The target was a DUF4440 domain-containing protein from Pseudomonadota.

Target sequence: MINMTDEQILTELKSREPIFHREEFGRKRHDFEAMMDEGFWEVGASGNIYTKDHVLDGLEERYSKSYEETWQNPRDFKCRQLSEDTFLLTYTLTQDKTRITRRSTIWKFYDGNWKIMYHQGTVVC

Starting nanobody sequence: QWQLVESGGGLVQAGGSLRLSCTASGFTFSISVMGWYRQTAGNEREWVAFISSVGITVYADSVEGRFTISRDNAKNTVYLQMNSLKPEDTAVYYCAAQEYHDSPGLVHSYWGQGTPVTVSS

Modelled complex:
Amino acid sequence: MINMTDEQILTELKSREPIFHREEFGRKRHDFEAMMDEGFWEVGASGNIYTKDHVLDGLEERYSKSYEETWQNPRDFKCRQLSEDTFLLTYTLTQDKTRITRRSTIWKFYDGNWKIMYHQGTVVC
Amino acid sequence: QWQLVESGGGLVQAGGSLRLSCTASGFTFSISVMGWYRQTAGNEREWVAFISSVGITVYADSVEGRFTISRDNAKNTVYLQMNSLKPEDTAVYYCAAQEYHDSPGLVHSYWGQGTPVTVSS
Repeated sequence: MINMTDEQILTELKSREPIFHREEFGRKRHDFEAMMDEGFWEVGASGNIYTKDHVLDGLEERYSKSYEETWQNPRDFKCRQLSEDTFLLTYTLTQDKTRITRRSTIWKFYDGNWKIMYHQGTVVC
Repeated sequence: QWQLVESGGGLVQAGGSLRLSCTASGFTFSISVMGWYRQTAGNEREWVAFISSVGITVYADSVEGRFTISRDNAKNTVYLQMNSLKPEDTAVYYCAAQEYHDSPGLVHSYWGQGTPVTVSS
């Protein structure tokens, strides 16, 4: 049972976005895996499907080298409750000053922990 | 093996023009944000111009109106047209790429070796 208001839930979820780009939540494979539901998957701008393991492999590779975050101005957040413990979060993100995307994330609450179930990003022309 | 190869640098008098080119290989140019940075001795590298995979551009205040970034996806090449050059534009210019794969976890960064530009008064 979630013991939070809609505003508190939005605040918690906003603090985690952009997902996998927040150093305060860790930079190691096990840190990213801890944020993910067991069935996590995503769809990219091309329409390709990526499994949890594929995304973990990519994140591990990215943070095994020097990496400078380029995201800025996450905005236009909307949160819609889908079930007792499941929420849809949508927002707009800029990366490298010029890359604009719309993001959709499905979050689930597990005994005081937030886990991502699904992510999709779409490039705005 | 990836490459970013800059060309077009050199010596030019103030008020002149140069066109820098950067040709990419070994990664997916068409999904990448391409950019130019510049660096003078003893200073941090500063961004100059970026162009997104879909052609959206942004310029540093110091070059806006004088420099134009463009890309040719068929040739895997990004260009920087530098007009009305000033001695203050003297720097080593670096091509950079951020390869944004569909997955939010897959962003690869690539840097060129740099091409020197000298603007004499």

All structures and binding outcomes described here were computed, and none was measured in an experiment.

The first candidate carried V33->Y + D102->N. The binder's V33, in CDR1, had rested against target R99, while its D102, in CDR3, touched target G44 and hydrogen-bonded to S46, Y50 and the backbone of A45 and S46. Predicted affinity decreased sharply, and the starting design remained the parent. No reliable bound structure emerged. Backbone NH groups often favor a carboxylate over an amide, and tyrosine may have crowded position 33, but either mutation could have been responsible.

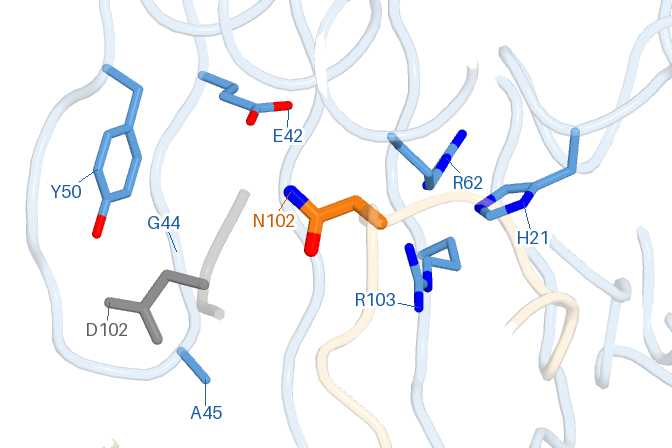
D102->N is overlaid on the parent's pose near target G44, A45 and Y50, with the old side chain gray, the new one orange and target residues blue. Each close-up shows one of several predicted models, with close polar atoms joined by dashes; the discussion ignores those that don't recur across predictions.

Next came H108->D, at a CDR3 position that had no consistent contact with the target. It was predicted to strengthen binding, and this candidate became the parent. The aspartate formed a salt bridge with target K65, which suggests that a negative charge put a previously idle position to use.

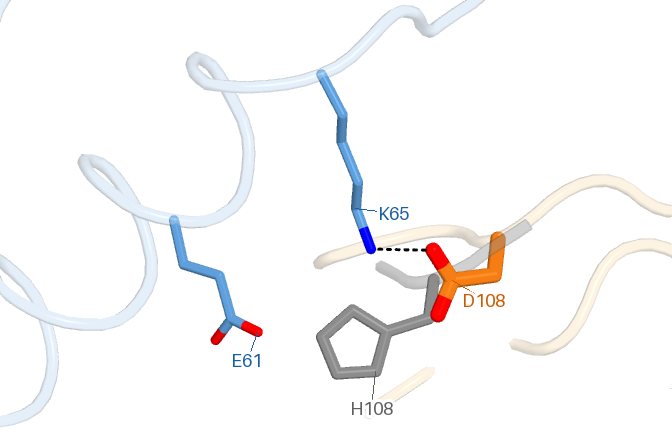
H108->D is shown with target E61 and K65.

Y100->Q + D108->W changed two CDR3 residues. The binder's Y100 had hydrogen-bonded to target T70 and D96 and lain against Q95, D96 and R99, while binder D108 paired with target K65. Predicted affinity fell steeply, and the binder could not be placed with confidence. Losing the ring, losing the charge or adding a bulky indole could each have contributed.

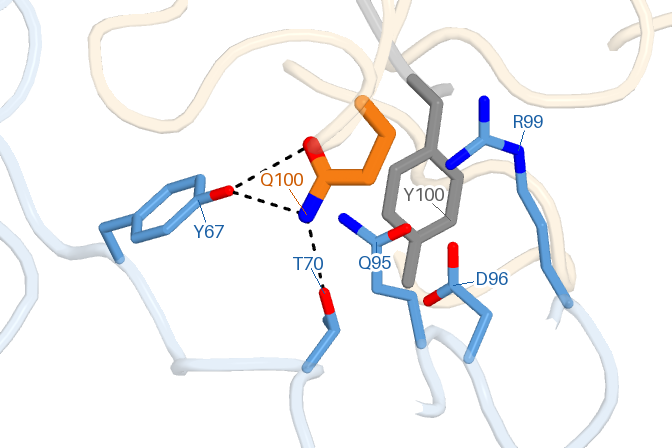
Y100->Q is shown among target T70, Q95, D96 and R99.

In CDR2, V58->W replaced a valine that touched target K97 and T98. The mutation was predicted to weaken binding greatly. With no dependable complex to inspect, the likeliest reading is that tryptophan was too large for the space beside those residues.

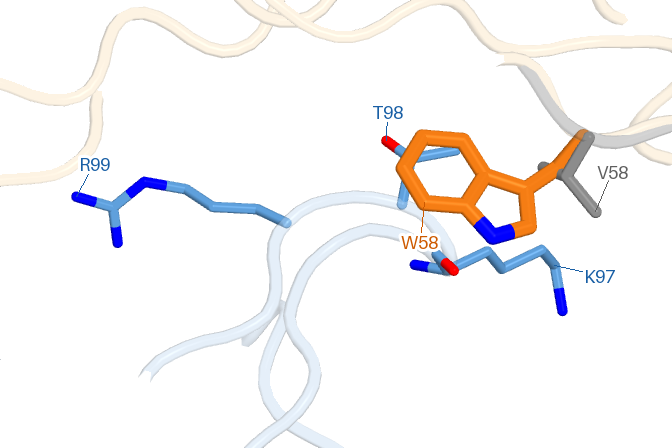
V58->W is superimposed on the parent's pose beside target K97, T98 and R99.

Y100->R, on its own, exchanged the tyrosine lying among target T70, Q95, D96 and R99 for a long, positive side chain. A large decrease in predicted affinity followed, with no trustworthy bound arrangement. Arginine could in principle pair with target D96, but it would also bring its charge near R99, and it probably could not reproduce the ring's fit.

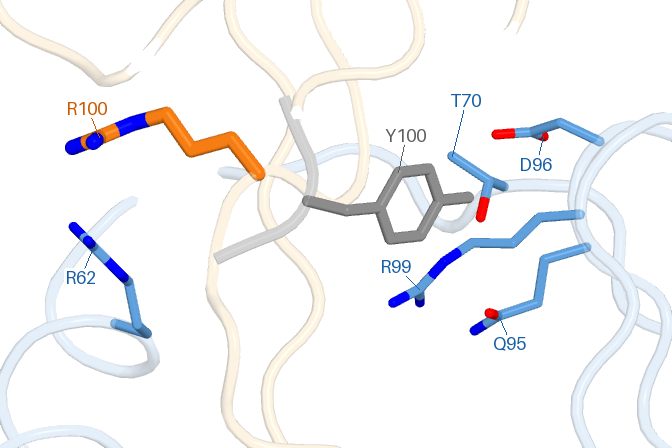
Y100->R appears with target R62, T70, D96 and R99.

Y100->N put a small amide in place of the same tyrosine, whose hydrogen bonds had gone to target T70 and D96. Binding was predicted to be far weaker, and the geometry of the complex was uncertain. Asparagine can form hydrogen bonds too, so polarity alone seemed insufficient without tyrosine's reach and broad, flat surface.

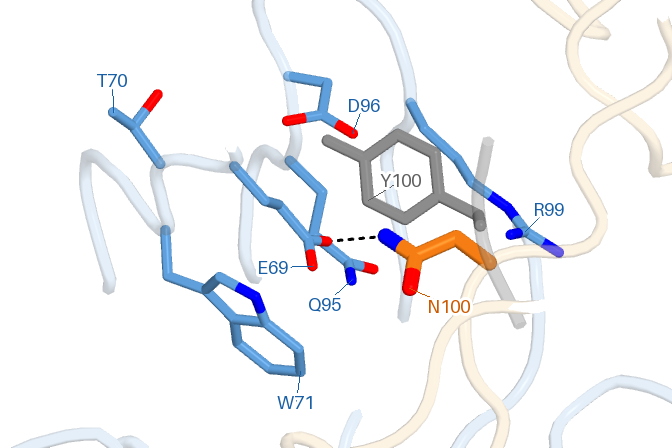
Y100->N appears with target T70, W71, Q95 and D96.

S103->T + D108->G altered a CDR3 serine that hydrogen-bonded to target E42 and touched Y50, along with the aspartate paired with target K65. Predicted affinity dropped markedly, leaving no reliable view of the contacts. Threonine's extra methyl group may have fitted poorly, while glycine removed a charge and may have loosened the loop.

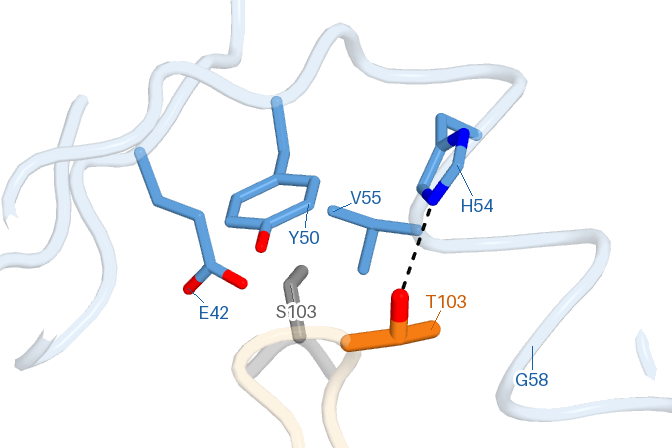
S103->T is shown near target E42, Y50 and H54.

V58->A + Q98->N shortened two binder side chains, the valine against target K97 and T98 and a CDR3 glutamine against target D96. Predicted affinity increased, and both mutations passed into the new parent. Binder N98 now hydrogen-bonded to target D96. The alanine only grazed its old neighbors, but binder I56 gained contact with target T98. The shorter amide may have been better aligned, or the smaller residue at 58 may have let CDR2 settle differently; neither was tested alone.

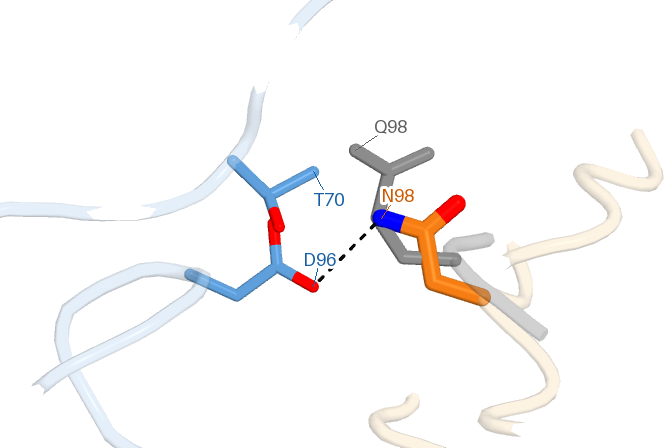
Q98->N is shown beside target T70 and D96.

The next candidate combined S52->L + Y100->E. The CDR2 serine had sat against target T98, and the tyrosine still bridged target T70 and D96. The pair was predicted to weaken binding severely and gave no convincing complex. Glutamate would put a negative charge near target D96 while giving up the ring, and leucine may have been too bulky for the serine's place.

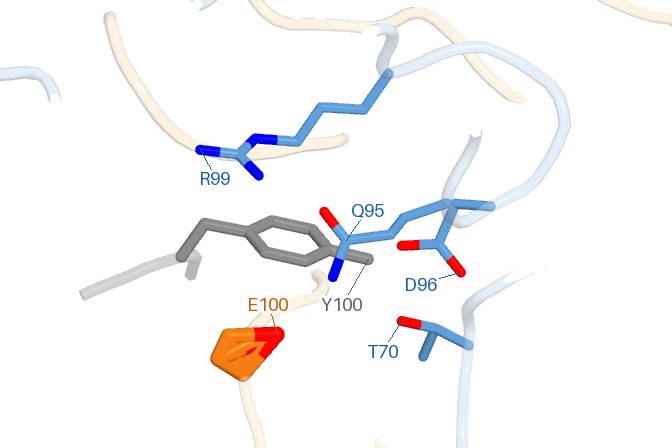
Y100->E is laid over the parent's pose among target T70, Q95, D96 and R99.

A58->G + P104->A changed the alanine that brushed target K97 and T98 and a CDR3 proline that, in this parent, lay against target G58 and L59 in a helix. Predicted affinity was much lower, and the binder's position was unresolved. Both mutations give the backbone more freedom, so the binding shape may have become costlier to hold, and the proline's nonpolar contact may also have been missed.

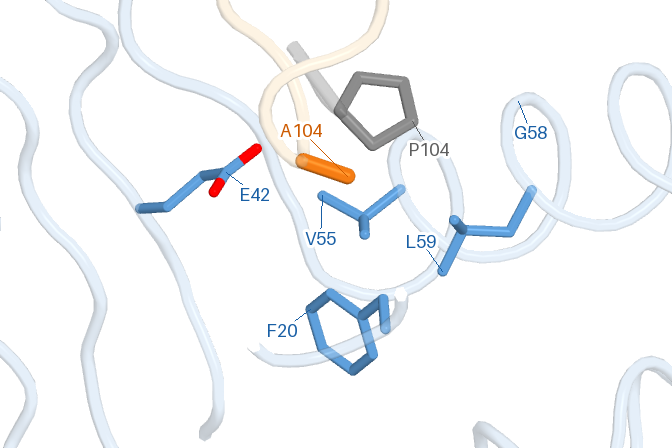
P104->A is shown with target V55, G58 and L59.

V33->F + N98->G enlarged the valine, by now touching both D96 and R99 of the target, and removed the amide that hydrogen-bonded to D96. Predicted affinity decreased greatly. No new contacts could be assigned, but crowding by phenylalanine and loss of the hydrogen bond were both plausible causes.

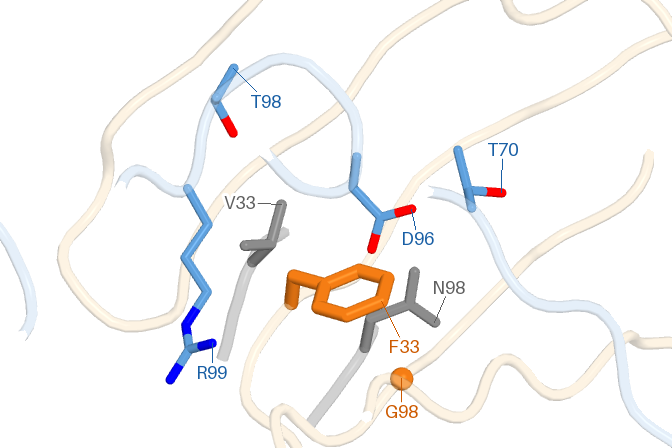
V33->F + N98->G is shown with target T70, D96, T98 and R99.

In V33->D + P104->A, the valine beside target D96 and R99 became acidic, and the proline on target G58 and L59 lost its ring. This was predicted to weaken binding substantially, with no dependable structure. Aspartate might be repelled by target D96 despite the nearby arginine. However, P104->A had also appeared in another heavy loss, so position 33 could not be singled out.

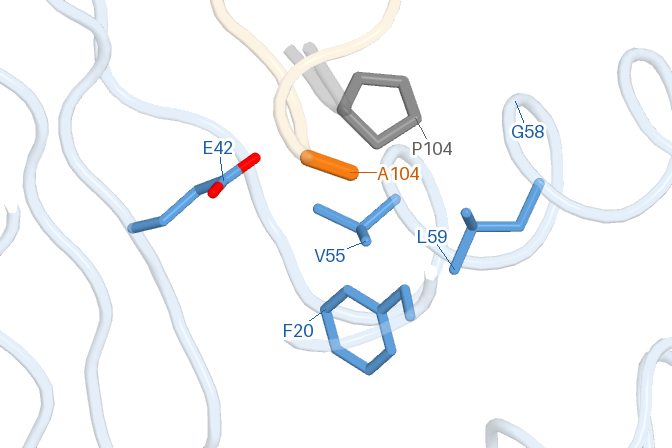
P104->A is drawn near target F20, V55, G58 and L59.

T57->V + S103->T involved a CDR2 threonine in glancing contact with target T98 and the serine that hydrogen-bonded to target E42, touched Y50 and bonded through its backbone to H54. Predicted affinity decreased, though less drastically than in the preceding candidate. The valine still only skimmed target T98, whereas binder T103 lost the hydrogen bonds and made just faint contact with target E42, H54, V55 and L59. That points to a poor fit for a branched side chain at 103, without proving the valine harmless.

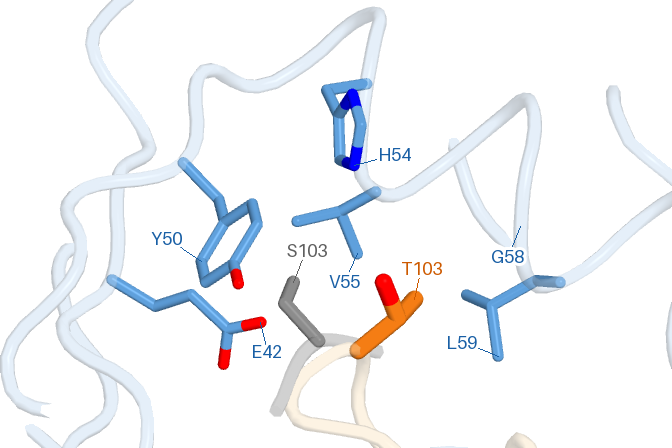
S103->T is drawn among target E42, Y50, H54, V55 and L59.

I56->A + N98->D trimmed the isoleucine resting on target T98 and put a charge on the residue hydrogen-bonded to target D96. The result was a steep decrease in predicted affinity and no credible complex. Repulsion between the two aspartates is a natural explanation, although the lost isoleucine contact could also have mattered.

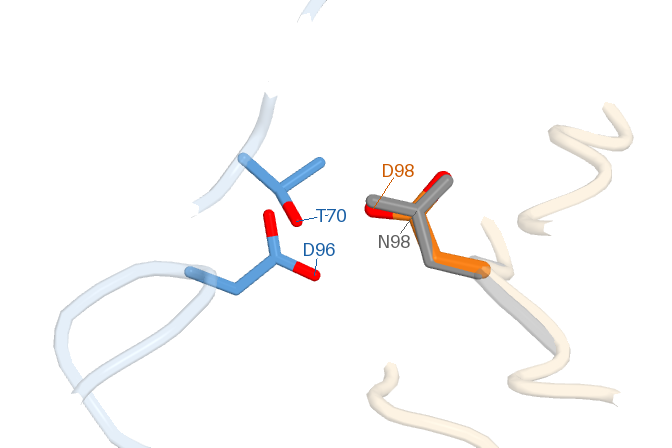
N98->D is overlaid on the parent's pose beside target T70 and D96.

Y100->S + L106->D replaced the tyrosine nestled against target Q95, D96 and R99 and a CDR3 leucine touching target G58 and R62. Predicted binding weakened greatly, and the interface could not be modelled reliably. Both mutations removed packing surface, and any attraction between the new aspartate and target R62 apparently did not compensate.

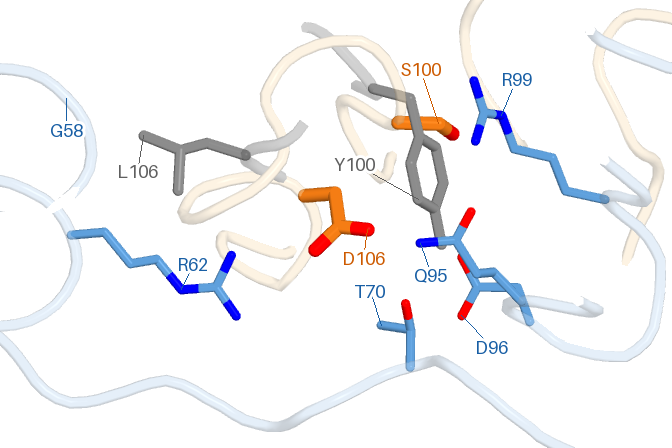
Y100->S + L106->D is placed on the parent's pose with target G58, R62, T70, D96 and R99.

F50->L changed a CDR2 phenylalanine that lay against target D96 and K97. Predicted affinity increased, making this candidate the parent. Leucine kept only the contact with target K97, so the contacts do not explain the gain. A smaller side chain may simply have been easier to accommodate beside this loop.

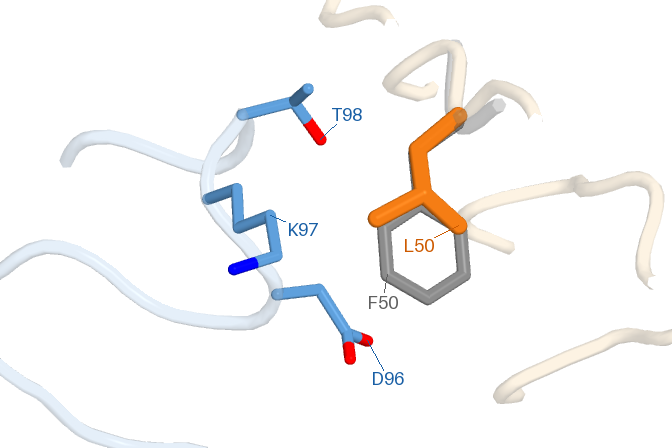
F50->L is shown with target D96, K97 and T98.

V33->N + Y100->L made the valine against target D96 and R99 polar and replaced the tyrosine bonded to target T70 and D96 with an aliphatic residue. Together they were predicted to weaken binding sharply, and no well-defined complex resulted. Leucine's side chain cannot hydrogen-bond, so nonpolar bulk may be inadequate at 100, though the asparagine could share the blame.

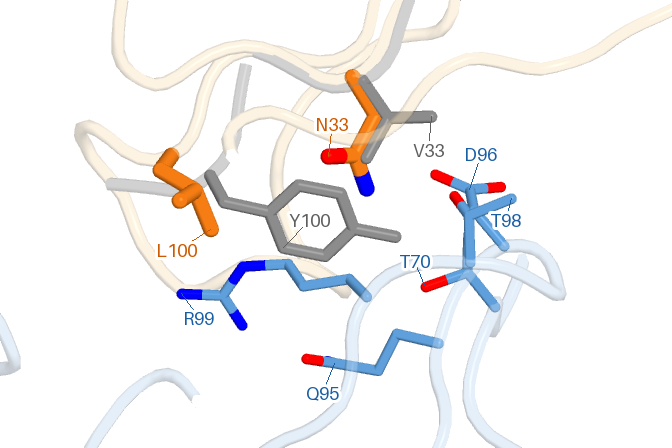
V33->N + Y100->L is superimposed on the parent's pose near target T70, Q95, D96 and R99.

I31->T + N98->R changed a CDR1 isoleucine with no persistent target contact and the asparagine that touched and hydrogen-bonded to target D96. The pair was predicted to strengthen binding and was kept. Binder R98 formed a salt bridge with target D96, while the threonine remained unengaged. Elsewhere, binder S103 regained packing against target E42 and a backbone hydrogen bond to H54, and the backbone of binder G105 bonded to target H21. The charge pair is the most evident explanation, but an indirect effect from position 31 cannot be excluded.

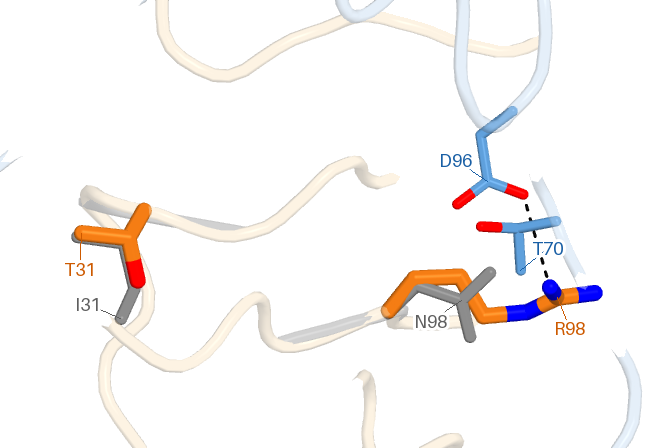
I31->T + N98->R is shown with target T70 and D96.

This candidate was the best of the series, with predicted affinity far above that of the starting design. It carried I31->T + F50->L + V58->A + Q98->R + H108->D, and its interface was modelled with confidence.

Final nanobody sequence: QWQLVESGGGLVQAGGSLRLSCTASGFTFSTSVMGWYRQTAGNEREWVALISSVGITAYADSVEGRFTISRDNAKNTVYLQMNSLKPEDTAVYYCAAREYHDSPGLVDSYWGQGTPVTVSS

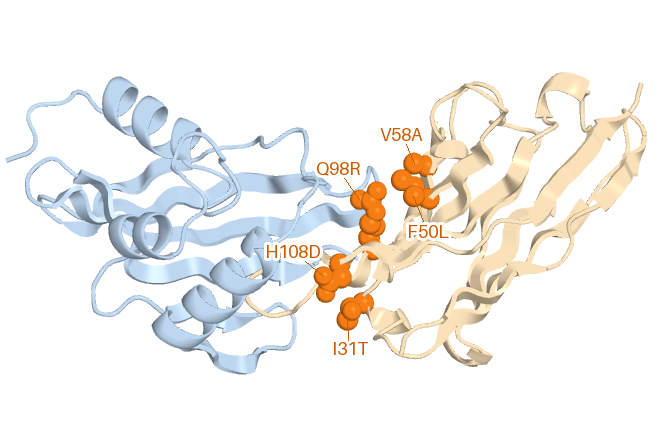
The whole final complex is shown with the target pale blue, the binder pale orange and the side chains that differ from the start as orange spheres.

Overall, the predictions favored a binder whose CDR3 carried most of the interface. Tyrosine at 100 combined packing with hydrogen bonds to target T70 and D96, and every candidate that replaced it fared far worse, including two with no other mutation. Aspartate at 102 and a small serine at 103 supplied hydrogen bonds around target E42, A45, S46 and Y50, while proline at 104 and leucine at 106 offered nonpolar surface to the helix around target L59. Those four positions were changed only in pairs, so their individual importance is less certain.

The predictions also favored complementary charges: arginine at binder position 98 facing target D96, and aspartate at 108, which paired initially with target K65 and in the final complex with R62. Along target D96 to R99, they preferred modest nonpolar side chains, namely the binder's V33, L50, I56 and A58, together with the small S52. They argued most directly against replacing binder Y100 or placing a large ring at 58. More tentatively, they discouraged aromatic or polar residues at 33, added bulk at 52, an acid at 98, branching at 103 and removal of the proline at 104.